# Mutating a minibinder against a DUF3574 protein

A leucine on one strand of the target presents its side chain to a binder helix, while the backbone on either side of it is open to pairing with a binder strand. The target is a DUF3574 domain-containing protein from an unclassified Leptolyngbyaceae, and the minibinder has 91 residues. Nothing here is measured: every structure and every effect on binding comes from computational prediction.

Target sequence: MAVGFGAGEDVIDNDPIPEFVQTDLFFGRNIPGGGEVSEEQFQAFLDLEITPRFPAGLTVFDADGQFQDSTSTIIEEQSKVVRLLLEDTVENEASLNEIIIAYTQRFNQESVLIVVDEDIEVAFDAELPADIPEPAAGLGLLAIAILGTGTTLRKNHILPLKR

Starting binder: MEDFDFFKTLFFFKNFLEALKELKDVDDVEEIRKILEDFLEKNPFPVSPPRKRRIYFPFKKGDKRYMFFMHGGDLELFDEDEMDEFFKKRQ

A model of the two together, with the target as the first chain:
């Protein structure tokens, strides 16, 4: 019952450790109708829509992919990947959904790929160096957290992947 | 950060969306599911489904929104109403 004030030992077995997931958001930069989301445009989107919702931190990568289809056509996608370590909460889920809607509307995108990795181990470290920012530990994505724990109720909509 | 074959997965979904765009009169989720079943017969998913990963791919067709969800080797397709019902359970 009593919450520790000051330096207390961890409460084991009575306060479960929050479940954390790694959430990667893959933002394509190709704009239908021509042009690309520029570095400046993406930085502004990051500053306006992503960082305020997850102020504890995030990691951004450039990811460029190429694929050659069966007609020998080379297909390219330049992407920004935003990686978040999130607690699996409804609030974080809603924040991610808002980001995805904002991106697709602002840049006329048809899709955003979201990959949640549940197979991570995150150590909680309350003694982070004060002068070195660290990405915050966190939870899964908007729609993803809703599906996270059980057998899906949508069995009529399940399409098994073929071998 | 590169232990997932992101581009093969992304290009599978994008290739499906291109095929779907060629069918201008398709806007019913059941029709899209049938098209997806036929597409998967000819275009197998390019990687083994991740066991401990959940993949979400929201997309638009016309003025309607949909979402692919993959987990446990299964692929689900949701329309807007199914997504709203899904979110409603969490609130």
């Amino acid at each position: 019952m009593a919450v520790g004030f000051g330096a207390g030992e961890d409460v084991i077995d009575n306060d479960p450790i929050p479940e954390f997931v790694q959430t990667d958001l893959f933002f394509g930069r190709n704009i239908p109708g021509g042009g690309e989301v520029s570095e400046e445009q993406f930085q502004a989107f990051l500053d306006l829509e992503i960082t305020p919702r997850f102020p504890a931190g995030l990691t951004v990568f450039d990811a460029d992919g190429q694929f050659q289809d069966s007609t020998s056509t080379i297909i390219e996608e330049q992407s920004k990947v935003v990686r978040l370590l999130l607690e699996d909460t409804v609030e974080n889920e809603a924040s991610l959904n808002e980001i995805i809607i904002a991106y697709t509307q602002r840049f006329n995108q048809e899709s955003v790929l979201i990959v949640v990795d549940e197979d991570i181990e995150v150590a909680f470290d309350a003694e982070l160096p004060a002068d070195i920012p660290e990405p915050a530990a966190g939870l899964g994505l908007l729609a993803i957290a809703i599906l996270g724990t059980g057998t899906t109720l949508r069995k009529n909509h399940i399409l098994p992947l073929k071998r | 950060m590169e232990d997932f074959d992101f581009f093969k997965t992304l290009f599978f979904f994008k290739n499906f969306l291109e095929a779907l765009k060629e069918l201008k009169d398709v806007d019913d989720v059941e029709e899209i599911r049938k098209i997806l079943e036929d597409f998967l017969e000819k275009n197998p998913f390019p990687v083994s489904p991740p066991r401990k990963r959940r993949i979400y791919f929201p997309f638009k067709k016309g003025d309607k929104r949909y979402m692919f969800f993959m987990h446990g080797g299964d692929l689900e397709l949701f329309d807007e109403d199914e997504m709203d019902e899904f979110f409603k359970k969490r609130q």

At the start, the binder's first strand runs along target residues E110 to D119, which include that leucine, L113. Its first helix lies over the neighboring strands, and its second helix and third strand meet the target's C-terminal tail. Each candidate is built on the working design, the best so far, and compared with it.

## Candidate 1: R33W

R33, in the binder's second helix, rests against target H157 and hydrogen-bonds to it. With R33W, the predicted interface is likely better than the starting one, and this candidate becomes the working design.

The tryptophan gives up the hydrogen bond but spreads across target H157, I158 and L159. A broad ring plausibly suits this hydrophobic stretch of the tail better than a charged chain. The binder also repositions, so that its Y56 hydrogen-bonds to target E93 and its P58 reaches target I100 and V112.

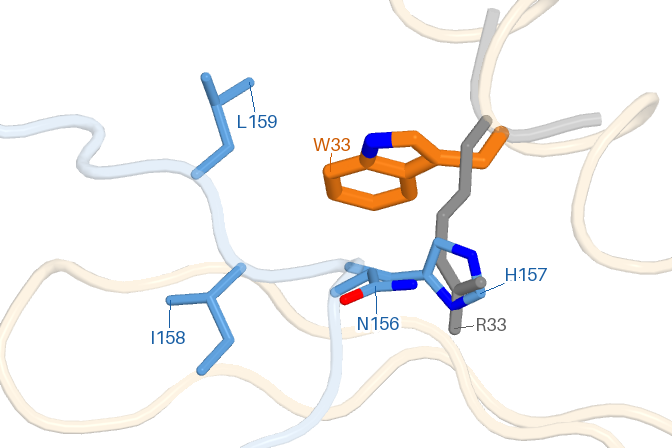
R33W beside target N156 to L159, with the old side chain in gray, the new one in orange and target residues in blue. Dashes in these pictures mark polar contacts in a single prediction; a bond that most other predictions lack is treated as absent in the text.

## Candidate 2: P58M/Q91R

Binder P58, in the first strand, lies against target I100, V112 and I114, while the terminal Q91 only grazes target V90. In the P58M/Q91R variant, the modelled bond with the target is stronger, and both mutations are carried forward.

M58 retains the I100 contact and the backbone hydrogen bond to V112, and R91 finds no lasting partner. As the pose adjusts, binder V29 and E30 engage target R163. Replacing proline may let the strand adopt a more regular shape, but the two mutations are not tested separately.

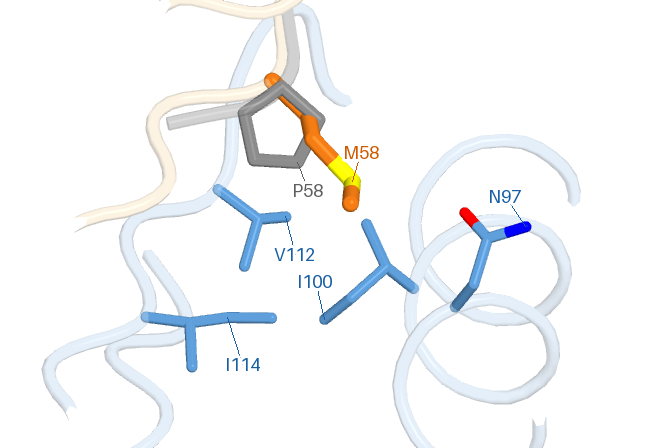
P58M near target N97, I100, V112 and I114, with the old binder overlaid on the new pose.

## Candidate 3: F57L

F57, in the binder's first strand, covers target S111 and L113. Introducing F57L sharply decreases predicted affinity, so the working design keeps its phenylalanine.

Leucine still reaches L113 but no longer S111, and the binder shifts. Hydrophobicity alone seems insufficient here, perhaps because it takes a flat ring to span both residues.

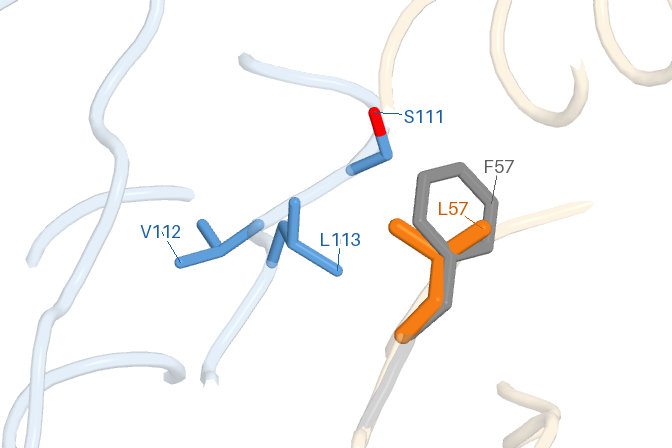
F57L beside target S111, V112 and L113.

## Candidate 4: F7L/F11H/F87Q

In the binder's first helix, F7 sits on target G65, and F11 on G65, Q66 and F67. F87, in the third helix, leans on target E93 and N97. Together, F7L/F11H/F87Q tend to worsen predicted binding and are set aside.

L7 hardly reaches G65, H11 holds only F67, and Q87 has no consistent contact. Binder W33 and L40 also lose contacts with the tail. Smaller or more polar side chains probably cover these surfaces less well, though no single substitution can be blamed.

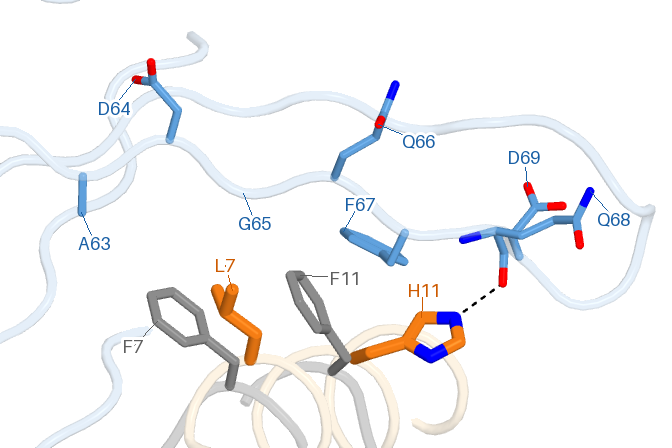
F11H and F7L over target A63 to D69.

## Candidate 5: Y56L

Y56, in the binder's first strand, lies on target E93, I114 and V116 and hydrogen-bonds to E93. When Y56L is applied, contact with the target is expected to weaken greatly, and the tyrosine stays.

Leucine preserves backbone pairing and packing with I114 but loses both E93 and V116. Tyrosine appears to do two jobs, covering the strand's hydrophobic side chains with its ring and reaching an acidic helix residue with its hydroxyl.

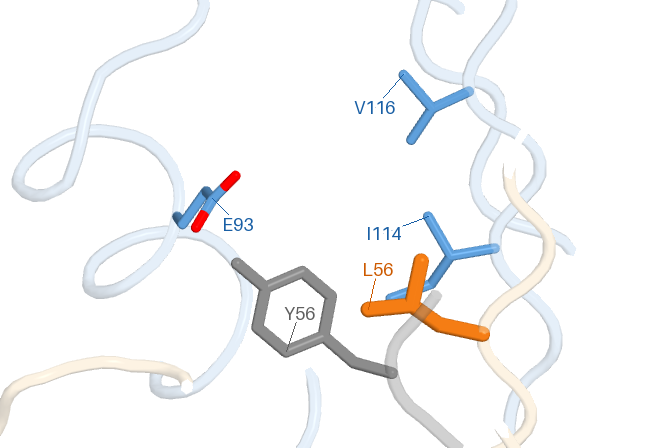
Y56L with target E93, I114 and V116.

## Candidate 6: R54Q/G73L

Binder R54, in the first strand, forms salt bridges with target D88 and E118 and lies along V116. Binder G73, in a loop, just brushes target L159 and P160. The predicted interface for R54Q/G73L is likely far worse than that of the working design, and neither mutation is kept.

Q54 keeps its hold on V116 and hydrogen-bonds to E118, but the salt bridges are gone. L73 only skims target I158, while binder W33 comes away from the end of the tail. Lost charge pairing and a distorted glycine loop are both plausible causes.

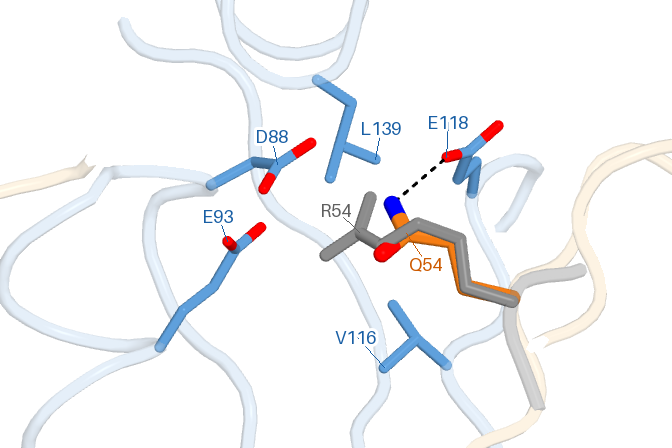
R54Q among target D88, E93, V116, E118 and L139, with the old binder overlaid on the new pose.

## Candidate 7: R53K

R53, in the binder's first strand, rests against target D117. In the R53K variant, the computed bond with the target is about as strong as in the working design, which stays unchanged.

Lysine also lies against D117 and forms a salt bridge with it, while binder L75 loses touch with target L161. Either long, positive side chain seems to suit this aspartate.

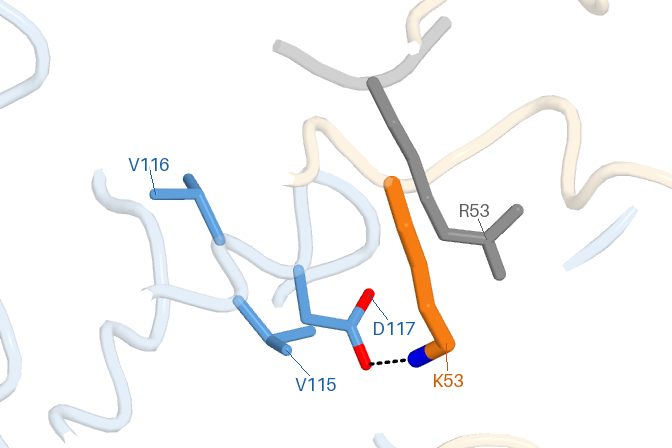
R53K beside target V115, V116 and D117.

## Candidate 8: E30N

E30, in the binder's second helix, lies against target R163 and forms a salt bridge with it. Introducing E30N leaves predicted affinity essentially unchanged, and the mutation is not adopted.

Asparagine hydrogen-bonds to R163 instead, and in the adjusted pose binder K14 picks up target F67 and S111. A neutral polar partner may be enough for this terminal arginine, or the new contacts may offset the loss.

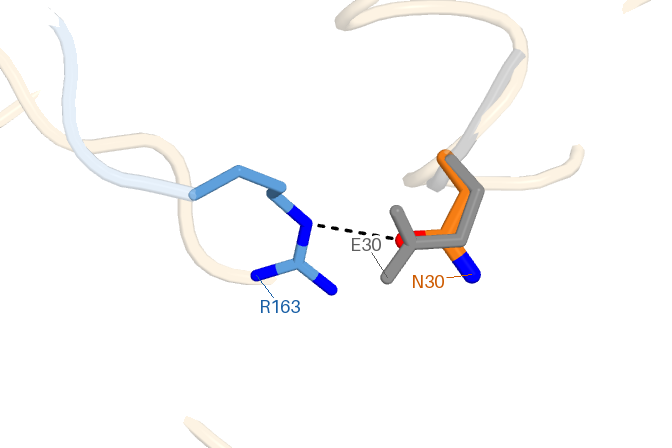
E30N next to target R163.

## Candidate 9: M58I/K89S/R90P

Binder M58 touches target I100 and pairs through its backbone with V112. At the binder's C-terminus, K89 grazes target V90 and R90 rests on it. The combination M58I/K89S/R90P tends to improve predicted binding and becomes the working design.

The mutated positions keep the same partners. The pose shifts, with binder R65 gaining a hydrogen bond to target N97 and binder Y56 losing its packing against E93. Isoleucine's preference for strands and proline's rigidity could help, but the contacts do not clearly explain the gain.

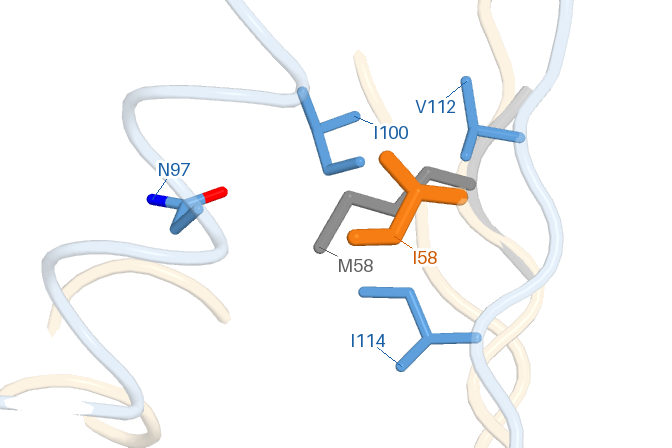
M58I near target N97, I100, V112 and I114.

## Candidate 10: F6I/R53K

F6, in the binder's first helix, contacts target F26 and V115. Binder R53 now lies on V115 and D117, with a salt bridge to the latter. When F6I/R53K is applied, modelled binding should persist about unchanged, so the working design stands.

I6 keeps only F26, and K53 only the salt bridge. That both can leave V115 at no clear cost suggests these contacts are secondary, and lysine again looks acceptable at position 53.

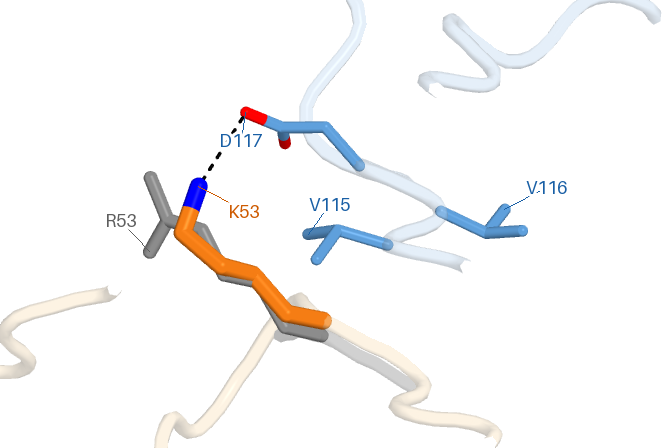
R53K beside target V115, V116 and D117, with the old binder overlaid on the new pose.

## Candidate 11: F57L

In the updated working design, binder F57 still spans target S111 and L113. The predicted interface for F57L is likely worse here too, and the mutation is dropped.

Leucine again keeps L113 and loses S111, and binder F7 slips off target G65. The penalty is smaller than before, but its recurrence supports a preference for the ring.

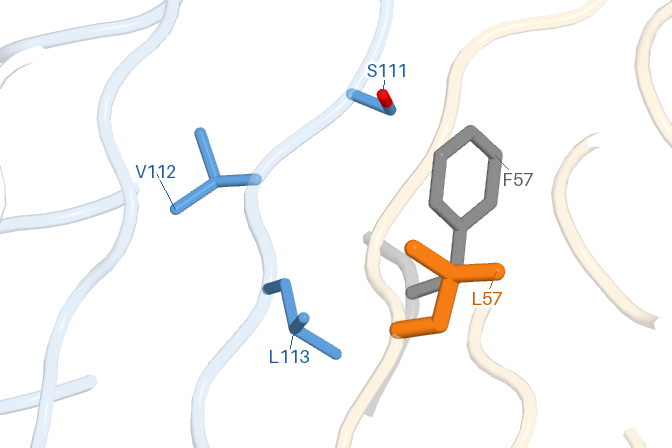
F57L in the updated design, beside target S111, V112 and L113.

## Candidate 12: L17N/I58M

L17, in the binder's first helix, makes only glancing contact with target E110 and S111, while binder I58 sits against target I100. In the L17N/I58M variant, the predicted bond with the target is much weaker, and both mutations are discarded.

N17 hydrogen-bonds to S111, and M58 has the same partners as isoleucine. The first helix moves, however, taking binder F7 off target G65 and binder L10 off L113. Because methionine served in an earlier working design, a polar residue unsettling the helix is a reasonable suspect, though its effect is not isolated.

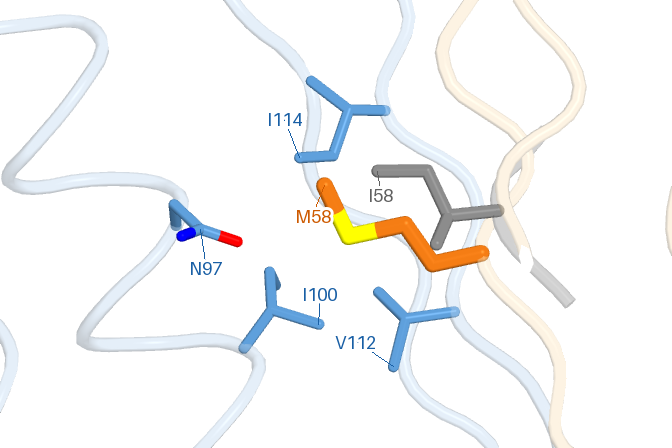
I58M near target N97, I100, V112 and I114.

## Candidate 13: F11N/K14L/Y56L

Binder F11 now covers target F67, I75 and E77, and binder K14 forms a salt bridge with E77. Binder Y56 lies on target I114 and V116 and hydrogen-bonds to E93. Introducing F11N/K14L/Y56L decreases predicted affinity by a wide margin, leaving the working design in place.

N11 scarcely reaches F67, L14 trades the salt bridge for packing on target G65, F67 and E77, and L56 retains only I114. Y56L alone was already costly, so it may account for much of the loss.

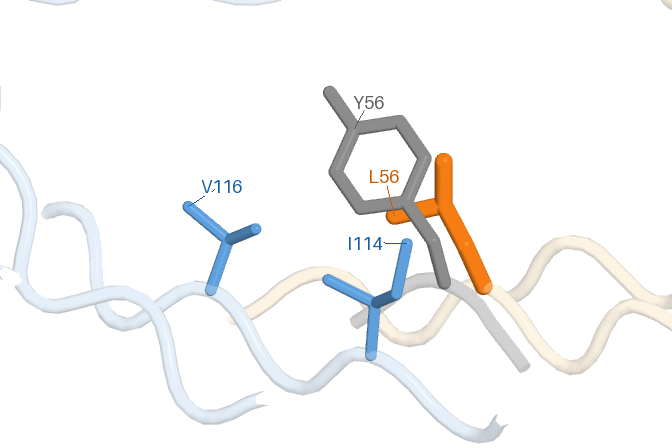
Y56L beside target I114 and V116, with the old binder overlaid on the new pose.

## Candidate 14: F57E

The mutation again replaces the binder ring lying across target S111 and L113. F57E tends to worsen predicted binding severely and is not kept.

Glutamate hydrogen-bonds to S111 and still touches L113, so simply reaching both residues is not enough. A charge beside the target's leucine is probably unfavorable, and like L57, E57 lacks a broad aromatic face.

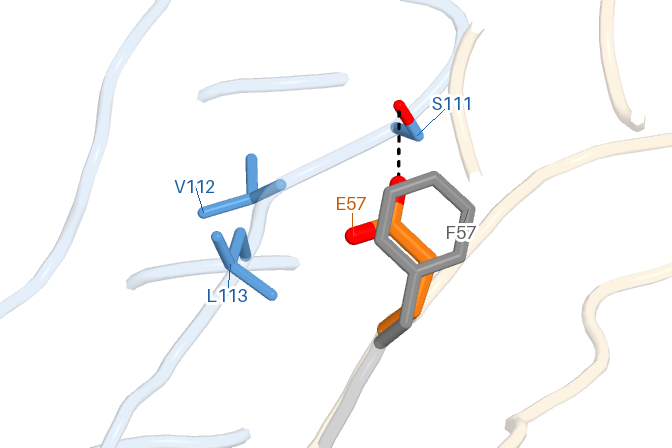
F57E beside target S111, V112 and L113, with the old binder overlaid on the new pose.

## Candidate 15: P44E/M83Q

P44, in a binder loop, has no stable contact with the target, and M83, in the third helix, lightly touches target N97. When P44E/M83Q is applied, predicted binding should weaken, so the pair is set aside.

E44 remains without a partner. Q83 hydrogen-bonds to N97, but binder R65 loses its own bond to that residue and binder F7 leaves target G65. The new bond may merely replace an old one, and removing the proline may loosen the loop.

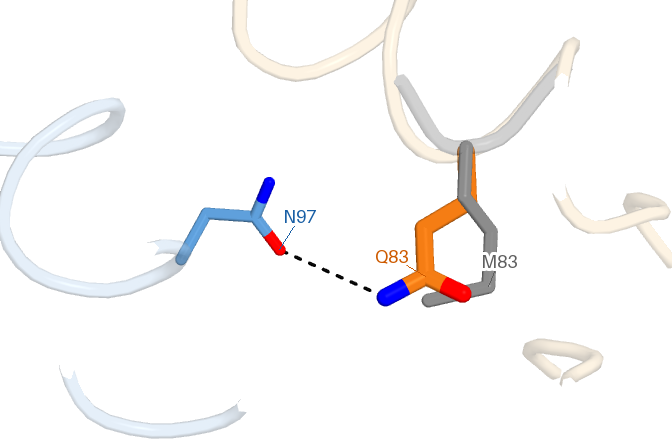
M83Q next to target N97, with the old binder overlaid on the new pose.

## The final design

Candidate 9 is the best overall, differing from the start by R33W/P58I/K89S/R90P/Q91R. Its predicted binding is far better than the starting binder's, and its interface is modelled with confidence.

Final binder: MEDFDFFKTLFFFKNFLEALKELKDVDDVEEIWKILEDFLEKNPFPVSPPRKRRIYFIFKKGDKRYMFFMHGGDLELFDEDEMDEFFKSPR

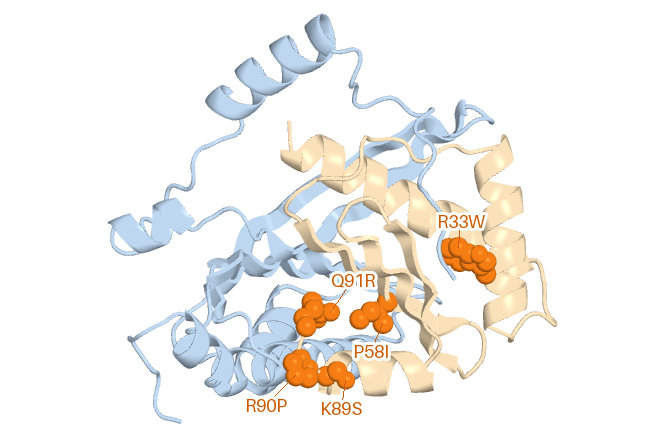
The final complex, with the target in pale blue, the binder in pale orange and side chains that differ from the start as orange spheres.

## What this target wants

The predictions favor a binder strand paired along target E110 to E118, with aromatic side chains at its center: tyrosine at binder position 56 for I114, V116 and E93, and phenylalanine at 57 for S111 and L113. Binder position 58 does well with a hydrophobic residue facing target I100. At the strand's acidic end, arginine or lysine at 53 suits target D117, and arginine at 54 pairs with D88 and E118.

On the flanks, they favor tryptophan at binder position 33 against the target's tail. Phenylalanines at 7 and 11, over target G65 and F67, also look worth keeping, although the evidence for these and for R54 comes from combined mutations. Binder positions 6 and 30 appear more tolerant.

The changes to avoid are leucine at binder position 56 or 57 and glutamate at 57. Trading a hydrophobic side chain for a polar one also deserves caution, since a new hydrogen bond at binder position 17, 57 or 83 never comes with better predicted binding.